Target, a TetR family transcriptional regulator from Nocardia: MSGWLADGRAELASERILDAVRALFIEKGVSGIGMAEVAEAAGCSRATLYRYFENRQALYVAFAGREARQVVERVWRDPARPAATDPADRLLDGLTALLAEVRKTPHLAVWFAADNAGIVAQLSNSSAVLDALAADFVSGFRPGLPTTAAQRVGQWVIRAMVSLLTLPGNGEDEERTMLRTFVLPFLLDERTVVE

Starting antibody Fv: VH: EVQLLESGGRLVQPGGSLTLSCAASGFFFSFYGMSWLRQAPGKGLEWVSGISDDGSRTYYAASVKGRFTISRDNSKNTLYLQMNSLTADDTAVYYCAKGLFVFKDDGDFAYWGQGTLVTVSS VL: DIQMTQSPSTLSASVGDRVNITCRASQSISNELAWYQQKPGKAPKFLMYKASRLMTGVPSRFSGSGSGTEFTLTISSLQPDDFATYYCQHTLDLKGTFGQGTKVEIK

The predicted pose of the binder on its target:
């Protein structure tokens, strides 16, 4: 099912709430924000806020999903340099650019501070949007994989990216080498068994 | 799910021009190469034109080179085909197709739209 | 340019039959070959790539074999849904040429 919404007003309201949350994360970080603060920043009642987001966890999952989609679109729609023709180099450039884009974006970078590791782990494990994005990405490299295998590879890619964002390698060259060594074979080497 | 919807097919006179559009949804449009293919009434399949995921590389069949121009707008998830100097040989159902592989100028046409009919007749 | 020739042009078969369709390339294309299924009034459906790699959702009764210049699409036990026209296509480059098609009809 595509992401079509029947009520454009409802979609607009939820986007305003998530935009307000973005500003709060920059100002106050992610761990100290309550639903009352979110409602105030969004200019809506708590009752209205709860109509769109059942609790703080639901709000954070929705925010993470929206931001992940936007970051992926930004990195691949307008690449920082001309696209490489070799798929391995193109993939590695894209993953590296994705790490850099998250790090330079304040309302995203704040999530990967050491104090927030538990929250990031929960969100990474709970986001159907992230799971769908990663599985689609894997299927574009390995279109013959069964759905469950593509999902497992996608989850592994998410874990690798979150790990590098939380615990950065020693420079971009080292991170690039880690991605080439431990992520790319599952996407590019047809001989790598994935179940 | 992947959805591709072609539009713009109609009756045109020989020598005329026409622009086809293909609206895409259900996938990250900017990840994939796209192509136009066609099938004349009662005939087989013919590749017409292709474009890379970022739009920087374009490809044309010899029969249409110089007359047709493929383009894409990744912000609108839309593929285009500008057709000029049309002849009766261009009469066909035109299909929009999505490549199979991420980041490849792909000859594997994994998903197809329903098609739009172009008729070139006086 | 690389020409793709399919045989037979038409094939009459019954449900349950094993069906083989041959595709021959005018020069070597390694394993860069795709197969498509098309029903009347419908867009083609992509079945497999690299000669033998099934798309997700294609029934396992479909298989492909071959390399170089000669390729075969096999349907191990023909089902009512399989009566259609089948096309091969080389994928060595973007100018991929389709075969002329093989129509599989009810006997």
């Amino acid at each position: 099912m595509s992401g079509w919404l029947a009520d454009g007003r409802a979609e607009l309201a939820s986007e305003r709430i998530l935009d307000a949350v973005r500003a709060l994360f920059i100002e106050k970080g992610v761990s100290g924000i309550g639903m009352a603060e979110v409602a105030e920043a969004a200019g809506c009642s708590r009752a209205t806020l709860y109509r769109y987001f059942e609790n703080r966890q639901a709000l954070y999952v929705a925010f993470a999903g929206r931001e992940a989609r936007q970051v992926v679109e930004r990195v691949w729609r307008d690449p920082a340099r001309p696209a490489a023709t070799d798929p391995a180099d193109r993939l590695l450039d894209g993953l590296t650019a994705l790490l850099a884009e998250v790090r330079k974006t304040p309302h995203l970078a704040v999530w990967f501070a050491a104090d927030n590791a538990g929250i990031v782990a929960q969100l990474s494990n709970s986001s159907a949007v992230l799971d769908a994005l990663a599985a689609d990405f894997v299927s574009g490299f390995r279109p013959g994989l069964p759905t469950t295998a593509a999902q497992r590879v996608g989850q592994w890619v998410i874990r690798a990216m979150v790990s590098l964002l939380t615990l950065p390698g020693n420079g971009e060259d080292e991170e690039r080498t880690m991605l080439r060594t431990f992520v790319l074979p599952f996407l590019l080497d047809e001989r790598t068994v994935v179940e | 799910e992947v959805q591709l919807l072609e539009s713009g097919g109609r009756l045109v006179q020989p020598g005329g021009s026409l622009t086809l559009s293909c609206a895409a949804s259900g996938f990250f449009f900017s990840f994939y190469g796209m192509s136009w293919l066609r099938q004349a009434p009662g005939k087989g399949l013919e590749w017409v034109s292709g474009i890379s995921d970022d739009g920087s590389r374009t490809y044309y069949a010899a029969s249409v080179k110089g007359r047709f121009t493929i383009s894409r707008d990744n912000s609108k998830n839309t593929l285009y085909l500008q057709m000029n100097s049309l002849t009766a040989d261009d009469t066909a159902v035109y299909y929009c197709a999505k490549g199979l592989f991420v980041f490849k100028d792909d000859g594997d046409f994994a998903y197809w739209g329903q098609g739009t009919l172009v008729t070139v007749s006086s | 340019d690389i020409q793709m020739t399919q045989s037979p042009s038409t094939l009459s078969a019954s449900v349950g039959d094993r069906v083989n369709i041959t595709c021959r390339a005018s020069q070597s294309i390694s394993n860069e070959l795709a197969w498509y299924q098309q029903k009347p009034g419908k867009a083609p459906k992509f079945l497999m790539y690299k000669a033998s790699r099934l798309m997700t959702g294609v029934p396992s009764r479909f298989s492909g074999s071959g390399s170089g210049t000669e390729f075969t699409l096999t349907i191990s036990s023909l089902q009512p849904d399989d009566f259609a026209t089948y096309y091969c296509q080389h994928t060595l480059d973007l100018k991929g040429t389709f075969g002329q098609g093989t129509k599989v009809e009810i006997k």

The site comprised target helix residues R69 to R77, P87 to L91 and L133 to F141, together with the P143 to P146 loop and T147. Antibody residues are marked HC (heavy chain) or LC (light chain) and numbered sequentially along each chain; unmarked residues belong to the target. All structures were computed, so every effect on binding is a prediction and none a measurement. Each variant was built on the template, the best design up to that point.

For HC D53Y/F103I, the predicted outcome was a large loss of affinity. In the template, HC D53 in CDR-H2 formed a salt bridge with R90, and HC F103 in CDR-H3 lay against W76, R90, L91 and F141. The variant could not be placed reliably. Losing the charge or the aromatic ring could each have contributed.

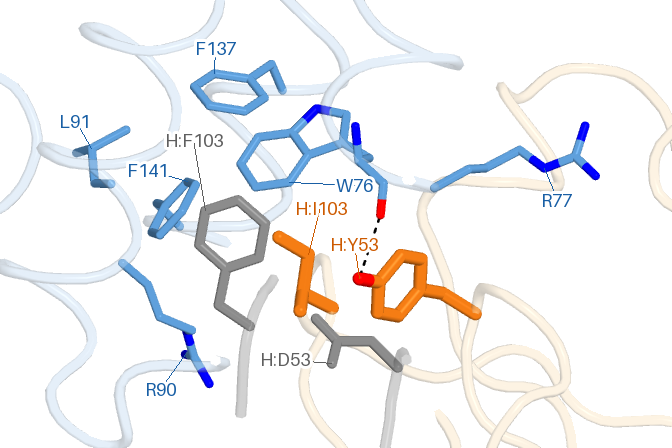
HC D53Y/F103I near target W76, R90, L91 and F141, with old side chains gray, new ones orange and target residues blue. These views use one predicted model apiece and draw its polar contacts as dashes; the text follows the consensus of the predictions, so the two can differ.

LC T56E was modelled as an affinity-reducing swap. This CDR-L2 threonine had hydrogen-bonded to the backbone of P143 and L145. No dependable pose emerged, but glutamate is longer and cannot donate a hydrogen bond, which may suit this loop poorly.

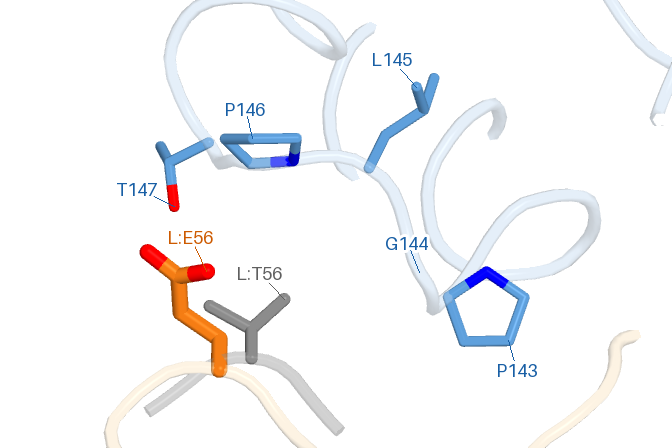
LC T56E beside the target segment P143 to T147.

With HC D53N, predicted affinity fell sharply. The binding geometry became uncertain. Asparagine keeps roughly the shape of aspartate without its charge, so this swap pointed to the salt bridge with R90, which tyrosine had also been unable to supply.

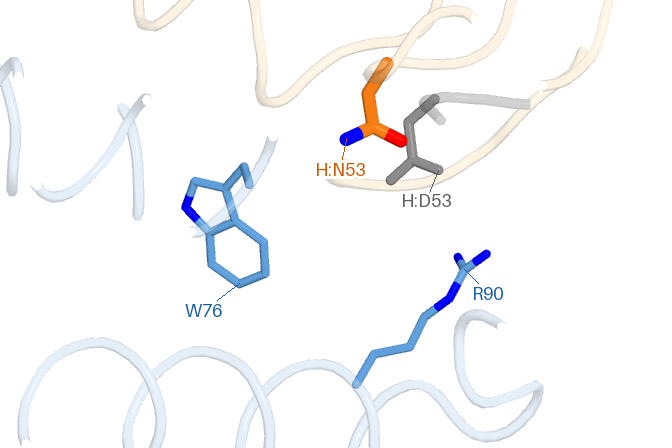
HC D53N with target W76 and R90.

Carrying HC F28I, the antibody was probably a weaker binder than the template. The CDR-H1 phenylalanine had rested across R69, V72, E73 and L133. The variant's position was unresolved, though a smaller, branched side chain would plausibly cover less of this patch.

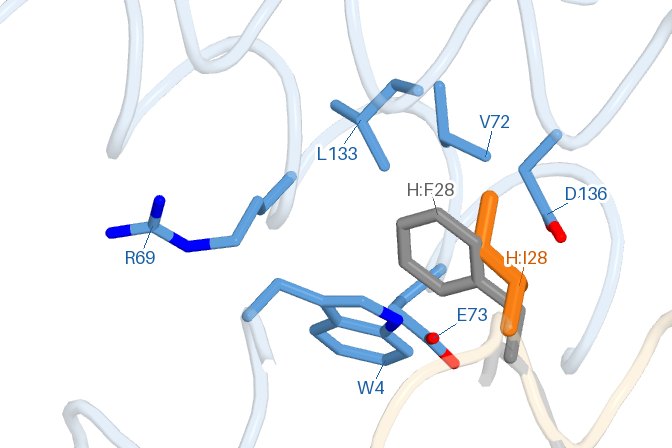
HC F28I among target R69, V72, E73 and L133.

HC F101M was predicted to be about neutral for binding. In CDR-H3, phenylalanine had contacted P143, while methionine reached both P143 and F141. A flexible nonpolar chain apparently substituted for the ring, and the template was retained.

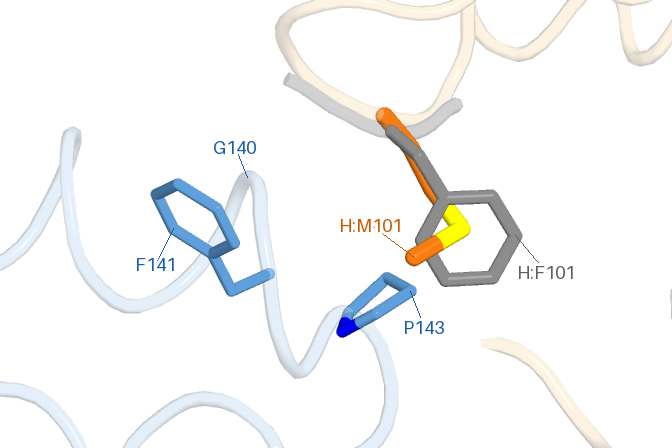
HC F101M near target G140, F141 and P143.

With HC Y32R in place, the antibody was expected to bind better. The CDR-H1 tyrosine had lain against G140, whereas arginine formed a salt bridge with D136 and a hydrogen bond to its backbone. HC K98 also gained a salt bridge with D136, while HC F28 lost touch with E73. Pairing the acidic residue with positive charge probably explained the gain, and this variant became the template.

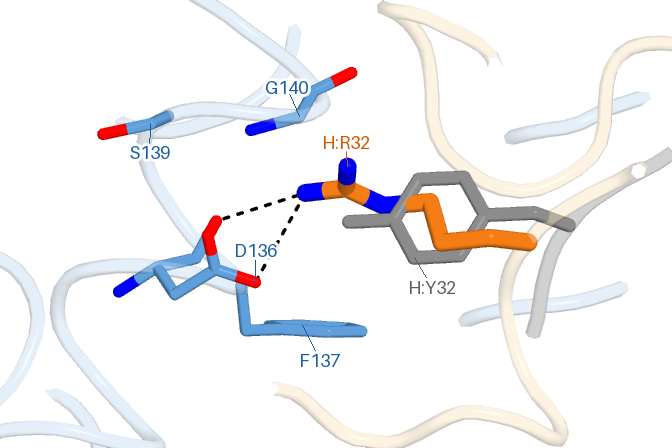
HC Y32R with target D136, F137, S139 and G140.

For HC R32F/V102W, the prediction was a large drop in affinity. No trustworthy pose was obtained. Phenylalanine could not reproduce the bonds from HC R32 to D136. HC V102 in CDR-H3 had fitted against F137, G140 and F141, with a main-chain hydrogen bond to G140, and tryptophan may have been too bulky there. The two effects could not be separated.

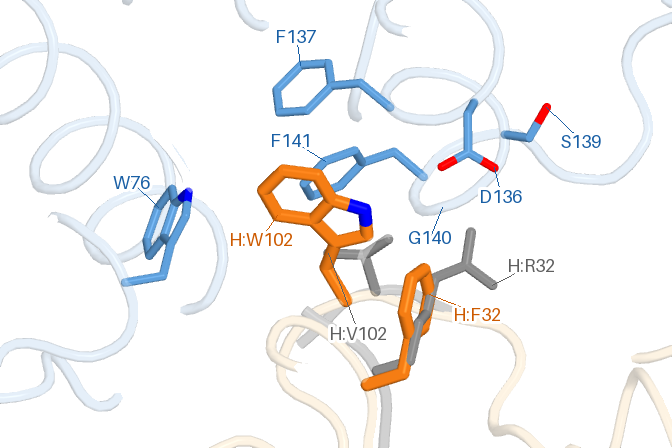
HC R32F/V102W near target D136, F137, G140 and F141.

HC F27L/R32N was a strongly affinity-reducing pair in the model. Both CDR-H1 residues had engaged D136, HC F27 by packing and HC R32 through charge and hydrogen bonding. The variant had no clear binding position. Loss of the positive charge was again a plausible cause, but the missing ring may also have mattered.

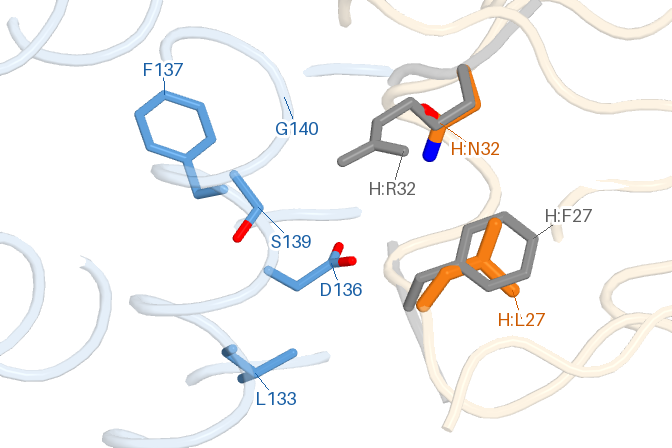
HC F27L/R32N near target L133, D136 and G140.

With HC F101W and LC R53N, computed affinity rose. Tryptophan kept the contact with P143, offering the proline a broader aromatic face. In CDR-L2, asparagine gave up the arginine's salt bridge with E190 and made no stable target contact. That bridge was evidently dispensable in this combination, although neither swap could be credited alone. Both were carried forward.

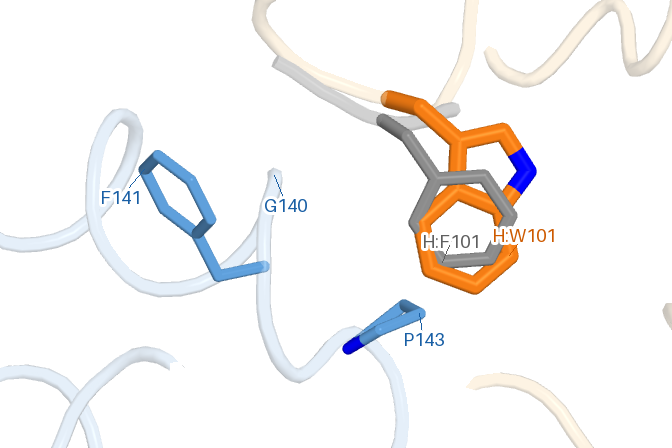
HC F101W with target G140, F141 and P143.

Carrying HC S30Q/D106T, the antibody was probably a stronger binder than the template. At HC 30 in CDR-H1, a serine hydrogen bond to E73 gave way to glutamine packing against the same residue. HC F28 regained E73, and framework residue HC S75 met R77. HC 106 in CDR-H3 had no persistent target contact before or after, so any effect was presumably indirect, through charge or loop shape. The pair entered the template with the individual contributions unresolved.

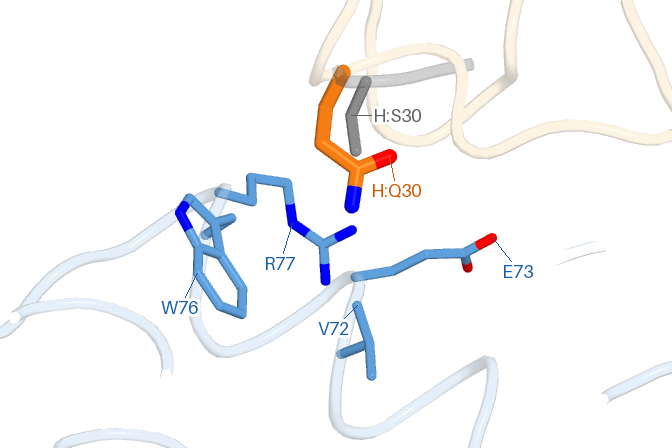
HC S30Q near target V72, E73, W76 and R77.

HC Q30S/W101F was predicted to be highly detrimental to binding. It restored two starting residues. Serine contacted R77 in place of E73, HC S75 lost R77, and phenylalanine still lay on P143. The result supported keeping HC Q30 and HC W101 together, but these modest contact changes did not account for its size.

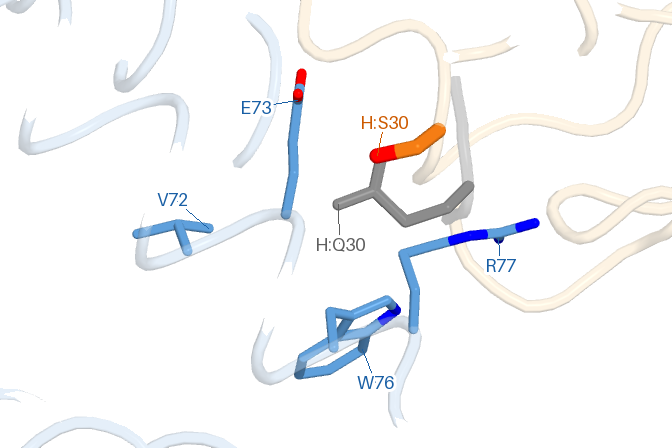
HC Q30S beside target V72, E73, W76 and R77.

With HC L100G/V102L in place, the antibody was expected to bind much worse. Its placement was unreliable. Glycine removed the CDR-H3 side chain that had met P143 and may have loosened the loop, while the longer leucine at HC 102 may have disturbed the close approach to G140.

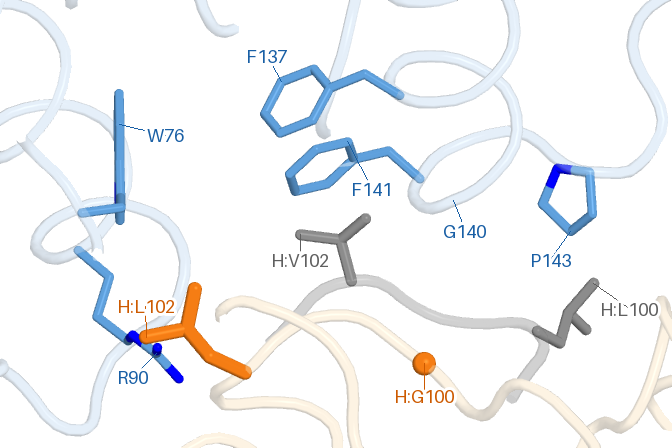
HC L100G/V102L laid onto the template's pose, with target F137, G140, F141 and P143.

For HC V102L/K104S, the predicted outcome was a steep loss of affinity. Again the model settled on no convincing pose. HC K104 in CDR-H3 had made no stable target contact, so suspicion fell on replacing the valine that met F137, G140 and F141. Every variant that enlarged HC V102 fared poorly, although each included a second swap.

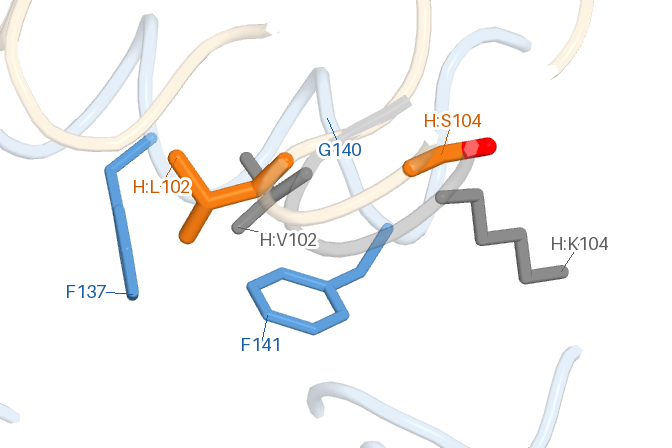
HC V102L/K104S laid onto the template's pose, with target F137, G140 and F141.

HC S52N/L100G was modelled as a strongly affinity-reducing change. HC 52 in CDR-H2 made no lasting target contact as either residue, and glycine at HC 100 lost the packing against P143. HC F28 also lost E73, while LC T56 gained a hydrogen bond to the G144 backbone. The missing leucine was the more likely cause.

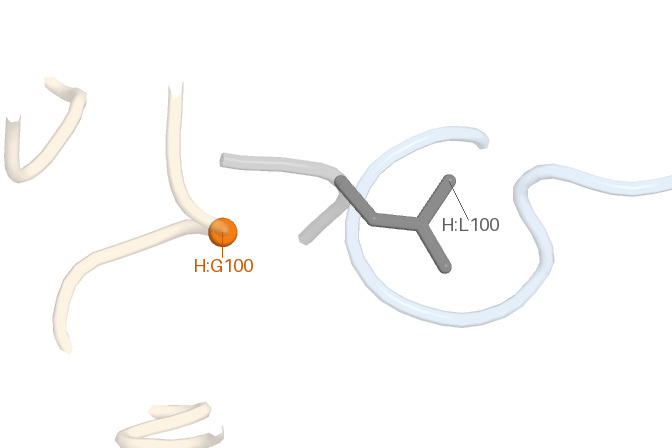
HC L100G, with the template laid onto the variant's pose and no target residue near enough to draw.

With HC S52N/A110Q, predicted affinity stayed about where it was. HC N52 again had no steady contact, and glutamine at HC 110 in CDR-H3 only grazed D136 and S139, where alanine had made no regular contact. The apparent tolerance of HC S52N further implicated HC L100G in the preceding loss. Neither swap was kept.

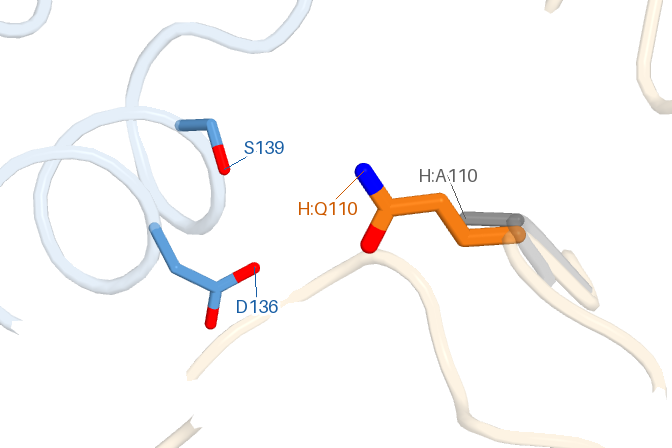
HC A110Q near target D136 and S139.

The best design carried HC S30Q/Y32R/F101W/D106T and LC R53N. It was predicted to bind far better than the starting antibody, with moderate confidence in the modelled interface.

Final sequence: VH: EVQLLESGGRLVQPGGSLTLSCAASGFFFQFRGMSWLRQAPGKGLEWVSGISDDGSRTYYAASVKGRFTISRDNSKNTLYLQMNSLTADDTAVYYCAKGLWVFKDTGDFAYWGQGTLVTVSS VL: DIQMTQSPSTLSASVGDRVNITCRASQSISNELAWYQQKPGKAPKFLMYKASNLMTGVPSRFSGSGSGTEFTLTISSLQPDDFATYYCQHTLDLKGTFGQGTKVEIK

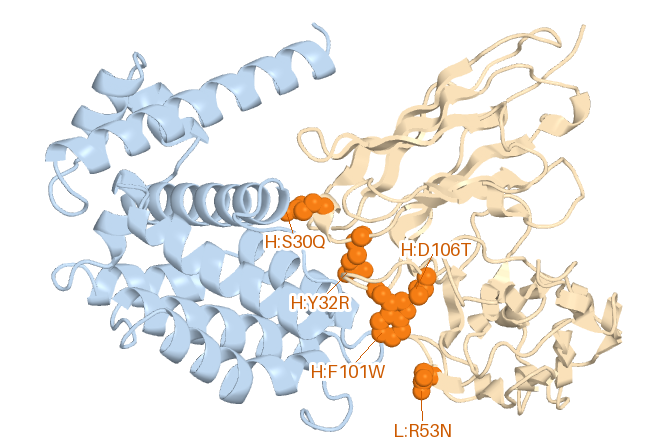
The final complex, with the target pale blue, the antibody pale orange and side chains that differ from the start as orange spheres.

Overall, the predictions favored nonpolar packing flanked by complementary charges. Single swaps supported an acidic HC D53 opposite R90, a basic HC R32 opposite D136, an aromatic HC F28 over R69, V72, E73 and L133, and a small hydrogen-bond donor, LC T56, at the L145 backbone. Paired swaps, less decisively, favored a compact HC V102 at G140, HC L100 and HC W101 against P143, and HC Q30 against E73. HC F103 remained against R90, L91 and F141, and HC F31 against V72, W76 and F137, but neither was tested alone. The changes to avoid, by these predictions, were neutralizing HC 32 or HC 53, shrinking HC 28 or HC 100, enlarging HC 102, and placing glutamate at LC 56.